Side-chain choice in a minibinder against trafficking protein particle complex subunit 6A

A surface that mixes oily and charged side chains poses two problems for a binder: covering the nonpolar part without crowding it, and meeting the charges with compatible groups. The site considered here, on trafficking protein particle complex subunit 6A from placental mammals, is such a surface, formed mostly by helices and partly by loops. The structures are models, and every effect on binding is a prediction drawn from them, not a measurement.

Target sequence: MADAVLFEFLHTEMVAELWAPNPDPGPGGPKMSLSVLEGMGFRVGQALGERLPRETLSFREELDVLKFLCKDLWVAVFQKQMDGLRTNHQGTYVLQDNSFPLLVPMASGLQYVEEAPKFLAFTCGLLCGTLHTLGFQSLVTASVTALPACRFQVVILKS

Starting binder, 80 residues: QSSSSSSKPNLPPFSMDTPEERREAVRQLKADVKEFDRIHGGGSALARLLLQMLDRMEQEGDDDEVLLRFLFAALEELAQ

The predicted pose of the binder on its target:
Amino acid sequence: MADAVLFEFLHTEMVAELWAPNPDPGPGGPKMSLSVLEGMGFRVGQALGERLPRETLSFREELDVLKFLCKDLWVAVFQKQMDGLRTNHQGTYVLQDNSFPLLVPMASGLQYVEEAPKFLAFTCGLLCGTLHTLGFQSLVTASVTALPACRFQVVILKS
Amino acid sequence: QSSSSSSKPNLPPFSMDTPEERREAVRQLKADVKEFDRIHGGGSALARLLLQMLDRMEQEGDDDEVLLRFLFAALEELAQ
Repeated sequence: MADAVLFEFLHTEMVAELWAPNPDPGPGGPKMSLSVLEGMGFRVGQALGERLPRETLSFREELDVLKFLCKDLWVAVFQKQMDGLRTNHQGTYVLQDNSFPLLVPMASGLQYVEEAPKFLAFTCGLLCGTLHTLGFQSLVTASVTALPACRFQVVILKS
Repeated sequence: QSSSSSSKPNLPPFSMDTPEERREAVRQLKADVKEFDRIHGGGSALARLLLQMLDRMEQEGDDDEVLLRFLFAALEELAQ
């Protein structure tokens, strides 16, 4: 209860720092950016991929790794499972979350759709970092068509 | 372990499997946030937020691994 609320709150506060209209930090200040959020996600993903029971995954097919992301990783981080997993059978996967916790603070309509990259950058990094630790190079992109639902496209690069 | 002062750097804990390891991580994070804040002029709102969160976690013993790793990652990215 308290830890999930604290994580969501801290993430929201750090995203708010990214686009604060407060004093212009100038052309070189140490500030939040999308790459910082992605980098944070990547580091957390690497750590969780190393700690979570990955021994079973190292003997499995590529799809089993994606199922691990949708179930074990998502439960560890967001206390829920993803709602869908689709593949084109050519190395592209689409992961669906119909009520993604980090998008809930954008609790207004379409005016927040353009701001969605700020709220998804950490999670894209998280997925990429976890895959990297499990032995996969990937490209992760995210999209939102209706808040708070989102999709993560995961392209597994040549291994 | 000596009670004399030590200048060796504190490294982020690799394992957070036990409550003792997570409590040590909280202490490490507090020290690192204070040092980061001091180096960057002090008084930053972000440093205050991070310390407030860490104090709450320490007092309540509610040390979630994901949150701790998020905090270490934040500090490492911002310290670059």

The binder has three helices and meets the target mainly through helices 2 and 3. Each design is compared with the parent sequence, meaning the best sequence so far. All mutations are in the binder.

Design 1. The mutation p.Phe70Thr replaces a helix 3 ring that lies among the target's Phe7, Leu10, His11, Met14, Met40 and Phe122. When it is introduced, predicted binding is greatly weakened. Threonine only grazes Met14, the binder shifts, and its Leu50 leaves target Leu10. A small polar side chain probably leaves this largely nonpolar pocket unfilled.

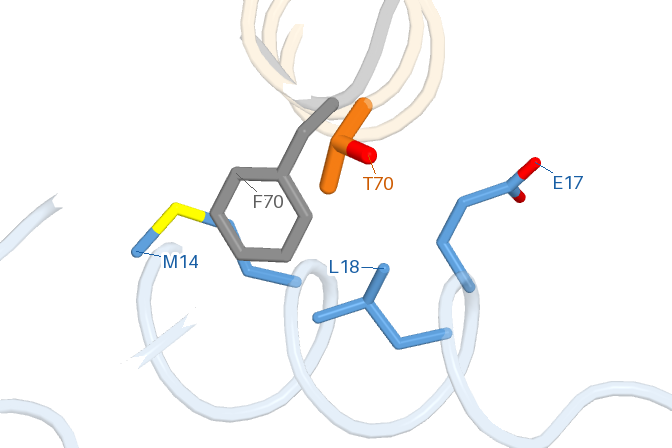
The p.Phe70Thr site near target Met14, Glu17 and Leu18, with the old binder laid onto the new pose, the old side chain gray, the new one orange and target residues blue. Throughout, dashed lines are the polar contacts of just the one model drawn; the description keeps to bonds found in a majority of the models.

Design 2. Here p.Phe14Tyr alters a loop residue resting on target Glu50, and p.Ala73Arg alters a helix 3 residue against target Met40 and Arg43. Following these mutations, the modeled complex shows severely impaired binding. No reliable binding arrangement emerges. Arginine may be too long for the space and repelled by Arg43, although the two effects cannot be separated from that of the tyrosine.

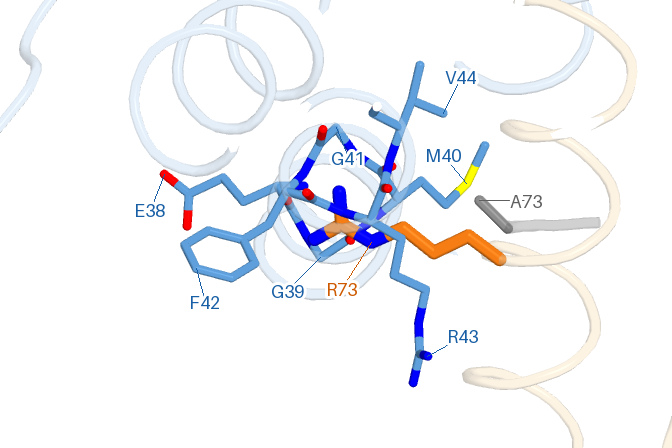
The p.Ala73Arg variant laid onto the earlier pose, near target Gly39, Met40, Arg43 and Val44.

Design 3. The mutation p.Ala73Lys, again facing target Met40 and Arg43, accompanies p.Gln80Arg at the binder's end, where glutamine only brushes Arg43. With this pair, the binder's predicted hold loosens greatly. The model cannot place the binder with confidence. Both mutations bring positive charge toward Arg43, and lysine also adds bulk, so either could contribute.

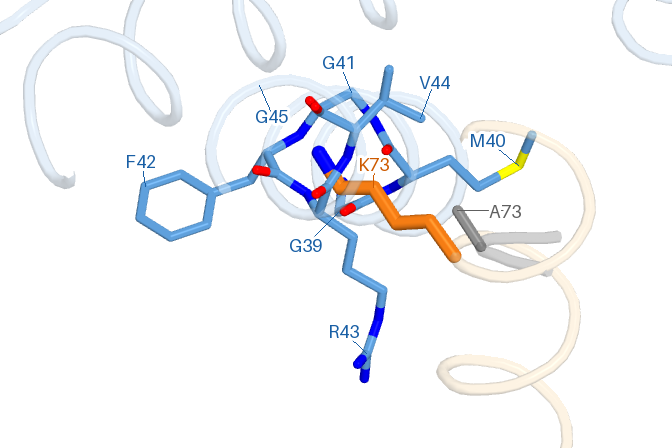
The p.Ala73Lys variant laid onto the earlier pose, near target Met40, Arg43 and Val44.

Design 4. The mutations p.Arg56Leu in helix 2 and p.Asp64His in the next loop replace residues in slight contact with target Leu6 and Asp3, respectively. When they enter the parent sequence, computed binding is weakened. Leu56 finds no lasting partner, while His64 packs against Asp3 and hydrogen bonds to it. Binder Asp17 gains a salt bridge to target Arg51, but binder Arg69 now lies near that same positive charge, and binder Leu49 leaves target Glu13. The new polar bonds apparently fail to offset the costs.

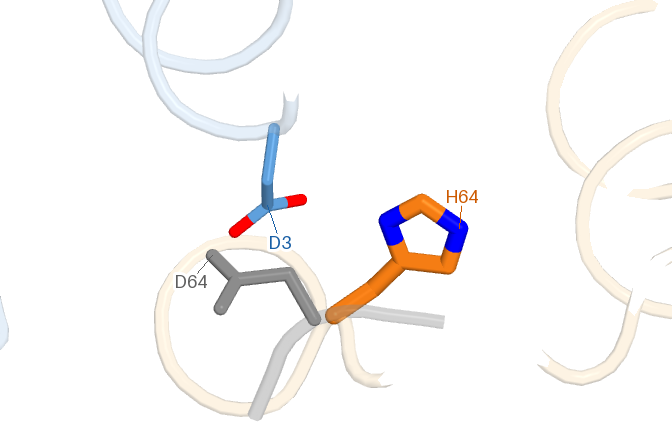
The p.Asp64His site beside target Asp3.

Design 5. In helix 3, p.Glu65Asp shortens a salt-bridge partner of target Arg51, and p.Leu71Phe enlarges a residue touching target Leu10. Following these mutations, the complex is predicted to bind much more poorly. Both new residues keep the old partners, so their direct contacts explain little. Elsewhere, binder Met53 and Met57 gain packing, but Leu50 loses target Leu10 and Arg69 approaches target Arg51. Even chemically conservative changes may disturb how the helices sit.

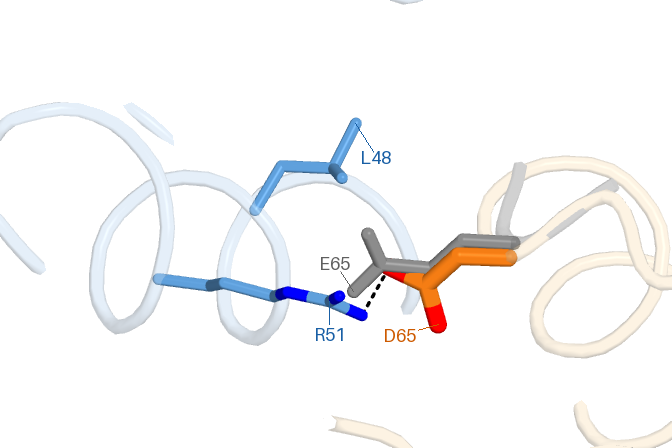
The p.Glu65Asp site with target Leu48 and Arg51.

Design 6. The mutation p.Met53Ile changes a helix 2 residue lying on target Leu6 and Leu10. With it, the modeled hold on the target tightens. Isoleucine keeps only Leu6, and binder Val66 loses target Leu48, so added contact is not the explanation. A shorter nonpolar side chain may let the helix settle more comfortably. This design becomes the parent sequence.

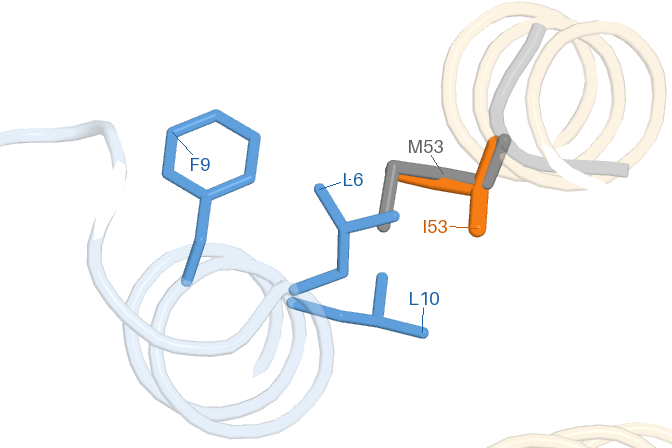
The p.Met53Ile site with target Leu6, Phe9 and Leu10.

Design 7. Also in helix 2, p.Leu49Gln replaces a leucine against target Phe9, Leu10 and Glu13. When it is introduced, predicted binding is weakened. Glutamine barely reaches Phe9 and Glu13, although binder Val66 regains target Leu48. An amide is probably a poorer cover than leucine for this partly hydrophobic patch.

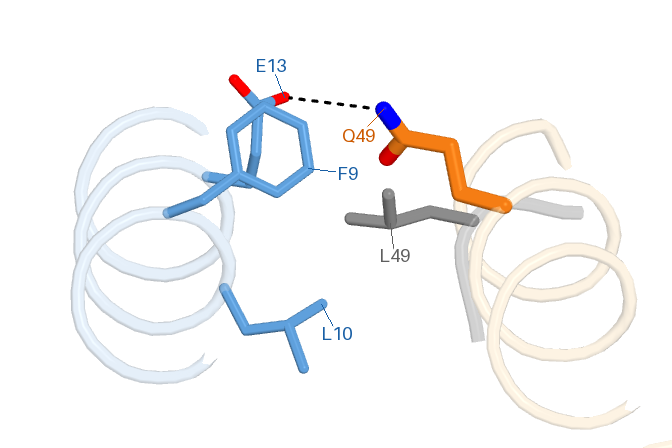
The p.Leu49Gln site with target Phe9, Leu10 and Glu13.

Design 8. The mutation p.Ala45Arg lengthens a helix 2 residue that has no consistent target contact. Following it, the modeled complex shows improved binding. Arginine packs against target Glu17 and forms a salt bridge with it. Binder Leu46, Gln52 and Val66 also gain packing on target Met32, Phe9 and Leu48, respectively, while binder Glu77 loses some. The benefit could come from reaching Glu17 or from this wider adjustment. Arg45 joins Ile53 in the parent sequence.

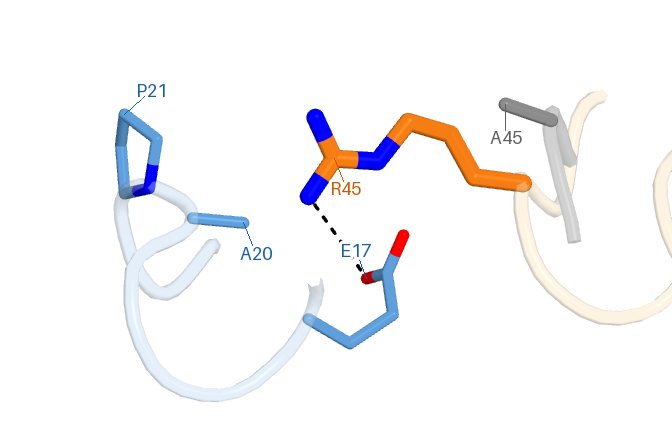
The p.Ala45Arg site with target Glu17, Ala20 and Pro21.

Design 9. Here p.Asn10Asp changes a loop residue with no regular target partner, and p.Ala73Gly removes the methyl group facing target Met40 and Arg43. With both, the predicted hold loosens sharply. Asp10 still has no partner, and Gly73 scarcely meets either of alanine's neighbors. Helix 3 gains some packing elsewhere, but helix 2 loses contacts with target Phe9 and Met32. Glycine is the likelier cause, since it leaves a gap and tends to destabilize helices, but it is not tested alone.

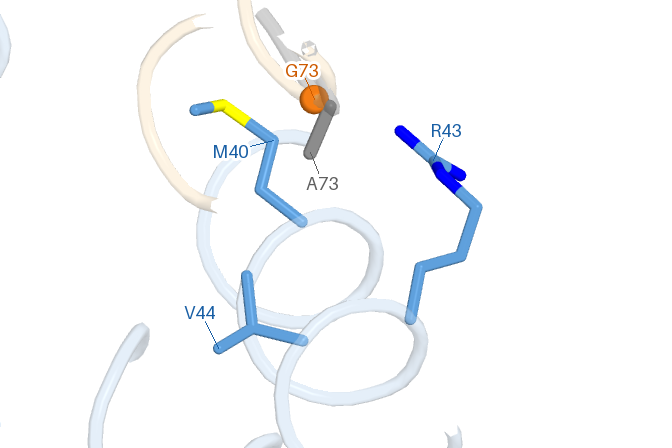
The p.Ala73Gly site with target Met40, Arg43 and Val44.

Design 10. The mutation p.Gln1Ser changes the binder's first residue, which makes no sustained contact with the target. When it is introduced, computed binding is essentially unchanged. Serine is equally uninvolved, as suits a loose end outside the interface. The parent sequence keeps glutamine.

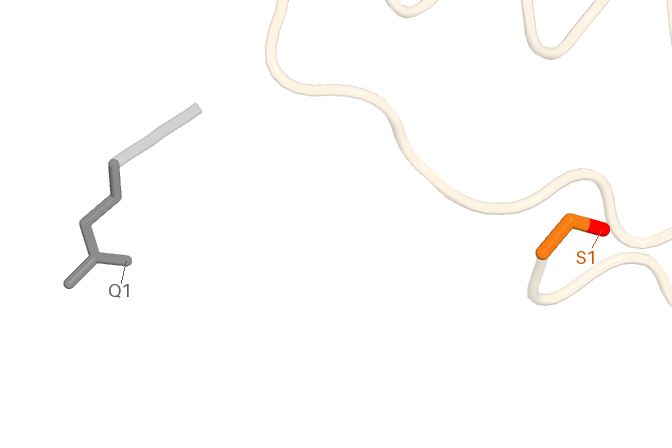
The p.Gln1Ser site, with the old binder laid onto the new pose and no target residue near enough to draw.

Design 11. In helix 2, p.Arg45Ile removes the salt bridge to target Glu17, and p.Ile53Ala trims a side chain that in the current parent lies on target Phe9 and Leu10. Following these mutations, the complex shows improved predicted binding. Ile45 only skims Glu17, and Ala53 rests on target Leu6. Binder Phe36 and Leu46 gain target Pro30, and Leu46 also reaches Lys31, while Leu46 leaves Met14 and binder Leu49 leaves Phe9 and Leu10. Helix 2 seems to reseat toward the target loop. Neither mutation can be credited alone, but the salt bridge is evidently dispensable in this combination. Both are carried forward.

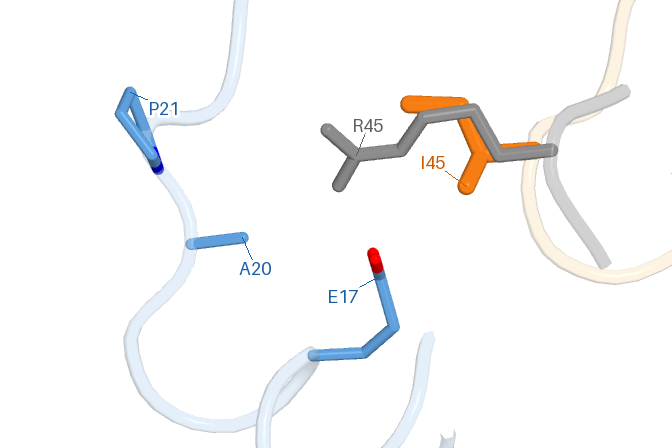
The p.Arg45Ile site with target Glu17, Ala20 and Pro21.

Design 12. The mutation p.Glu77Pro replaces a helix 3 glutamate that lies along target Gly39, Met40 and Arg43 and pairs with the arginine's charge. With it, the modeled hold loosens greatly. Proline touches only target Val36, and binder Phe36 and Leu46 lose contacts around the target loop. Proline lacks both the charge and the backbone NH used in helical hydrogen bonding, and both losses probably matter.

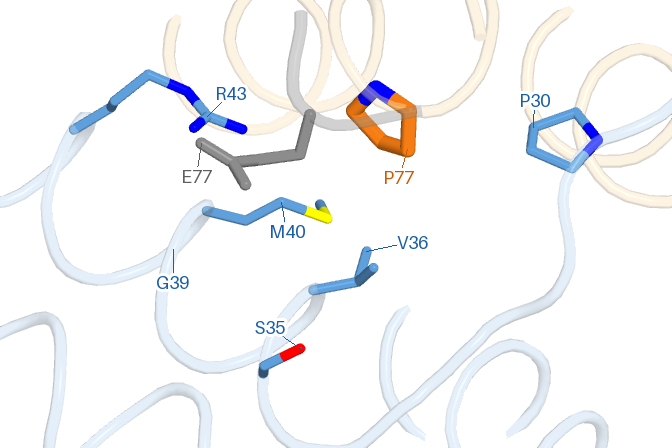
The p.Glu77Pro site with target Val36, Gly39, Met40 and Arg43.

Design 13. The mutation p.Gln1Ser recurs in the updated parent sequence, whose first residue still has no steady partner. When it is introduced, predicted binding stays about the same. Serine again makes no lasting contact and is not retained.

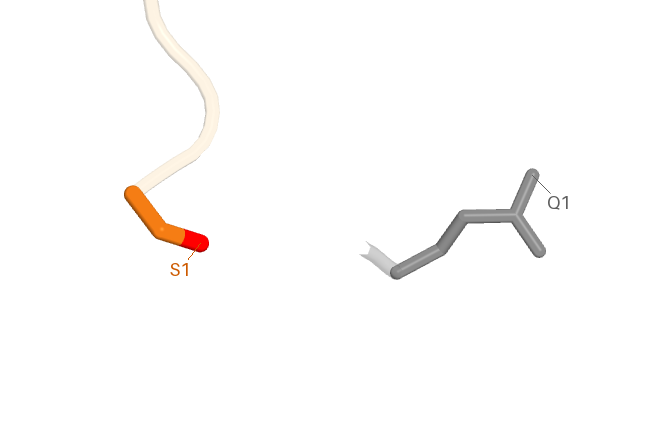
The repeated p.Gln1Ser mutation, with the old binder laid onto the new pose and no target residue within drawing range.

Design 14. The mutation p.Ala73Val enlarges the residue facing target Met40 and Arg43 without adding charge. Following it, the modeled complex shows severely impaired binding. Valine keeps those neighbors and adds Val44, and some other packing appears, but binder Phe36 and Leu46 lose contacts with target Pro30, Lys31 and Met32. The branched side chain probably wedges the helices apart. Together with the glycine, lysine and arginine designs, this suggests a space sized for a methyl group.

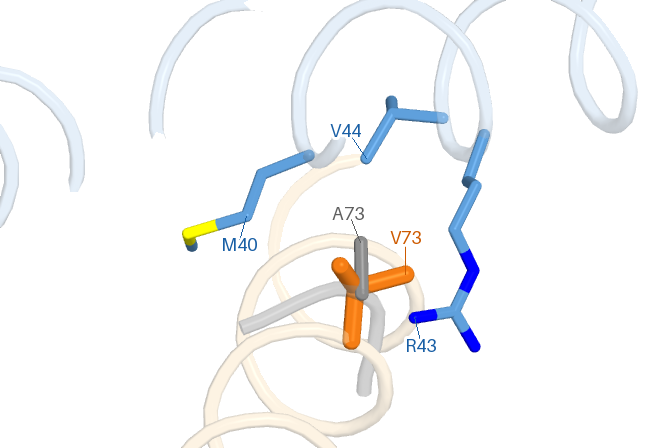
The p.Ala73Val site with target Met40, Arg43 and Val44.

Design 15. Here p.Ser3Ala changes a tail residue outside the interface, and p.Glu77Gln neutralizes a salt-bridge partner of target Arg43. With these mutations, the predicted hold loosens. Ala3 makes no steady contact. Gln77 still packs on target Gly39 and Met40 but loses Arg43, as does binder Ala73. Because glutamine nearly matches glutamate in shape, the missing charge is the likely cause, though the mutation is not isolated.

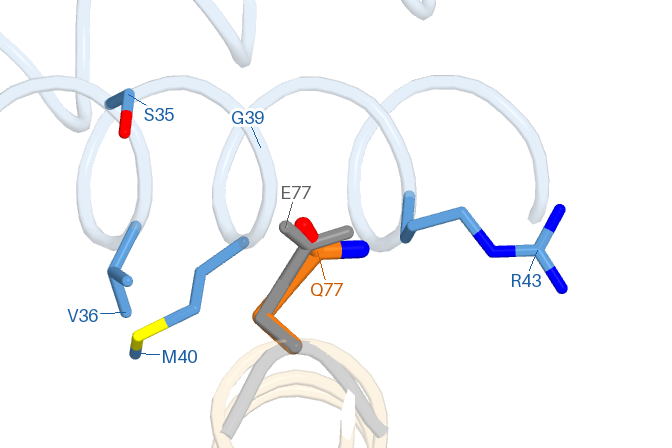
The p.Glu77Gln site with target Gly39, Met40 and Arg43.

Design 16. The mutation p.Leu78Glu replaces a leucine near the end of helix 3 that now rests on target Pro30. When it is introduced, computed binding is weakened. Glutamate still touches Pro30, but binder Phe36 and Leu46 no longer do. A carboxylate, which prefers water, probably disrupts the nonpolar cluster around the proline.

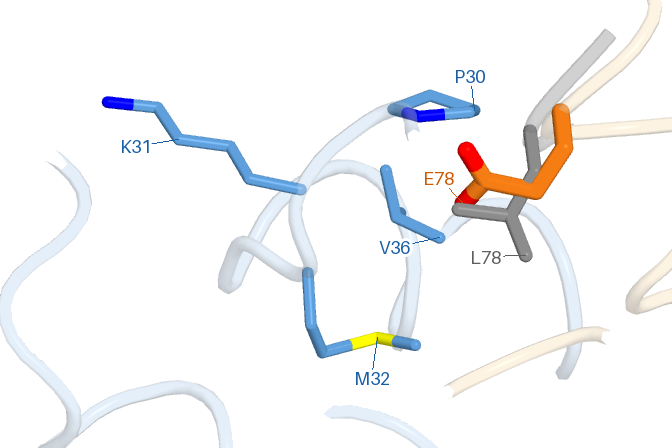
The p.Leu78Glu site with target Pro30, Lys31, Met32 and Val36.

Design 17. The mutation p.Phe70Tyr adds a hydroxyl to the ring enclosed by target Phe7, Leu10, His11, Met14, Met40 and Phe122. Following it, the complex is predicted to bind much more poorly. Tyrosine keeps all these neighbors and hydrogen bonds to His11, yet binder Ala53, Asp64 and Ala74 lose their respective contacts with target Leu6, Asp3 and Met14. One hydrogen bond may not repay the cost of burying the hydroxyl and making room for it.

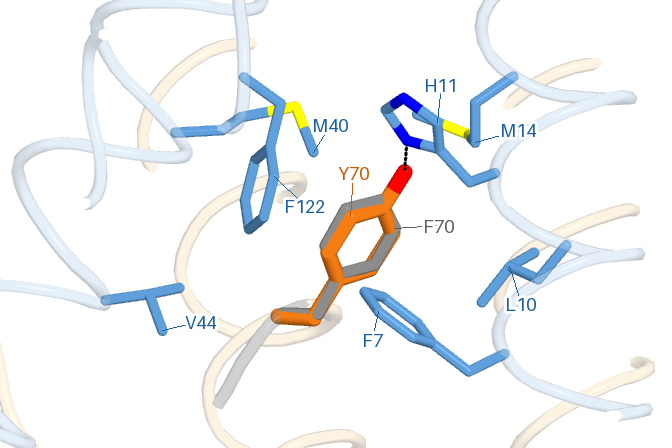
The p.Phe70Tyr site with target Phe7, Leu10, His11, Met14, Met40 and Phe122.

Design 18. The mutation p.Phe70Ile exchanges the ring in that same pocket for a branched aliphatic group. With it, the modeled hold loosens greatly. Isoleucine touches target Phe7, Val44 and Phe122 but misses Leu10, His11, Met14 and Met40, and binder Phe36 and Leu46 leave target Pro30. Hydrophobicity alone appears insufficient without phenylalanine's reach and flat shape.

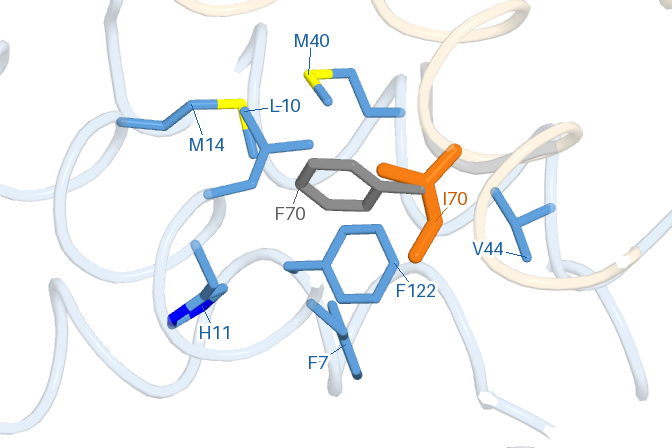
The p.Phe70Ile site with target Phe7, Leu10, His11, Met14, Met40, Val44 and Phe122.

The best sequence overall is that of design 11, which differs from the start by p.Ala45Ile and p.Met53Ala. It is predicted to bind far better than the starting binder, and its interface is modeled with confidence.

Final sequence: QSSSSSSKPNLPPFSMDTPEERREAVRQLKADVKEFDRIHGGGSILARLLLQALDRMEQEGDDDEVLLRFLFAALEELAQ

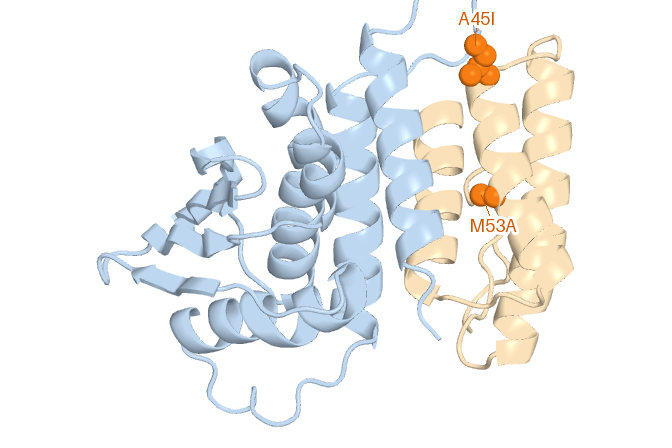
The whole final complex, with the target pale blue, the binder pale orange and the side chains that differ from the start as orange spheres.

For this target, the predictions favor an interface anchored by helix 3 of the binder. Position 70 prefers phenylalanine in the pocket around target Phe7, Met14, Met40 and Phe122, and smaller or hydroxylated replacements are best avoided. Position 73 prefers alanine against target Met40 and Arg43, with every larger or smaller alternative appearing in a much poorer design. Position 77 favors glutamate for pairing with target Arg43, rather than a neutral amide or proline. Binder Glu76 and Glu65 supply further salt bridges, to Arg43 and Arg51 respectively, though their individual worth is untested.

Around this core, the predictions favor leucine over the polar replacements tried at positions 49 and 78, and nonpolar packing by binder Phe36, Leu46 and Leu78 on target Pro30. Helix 2 does best with isoleucine at 45 paired with a small alanine at 53, while the choice of glutamine or serine at position 1 makes little difference. Added positive charge near target Arg43 is suspect, and an extra hydrogen bond or contact is a poor bargain when it disturbs the packing around it.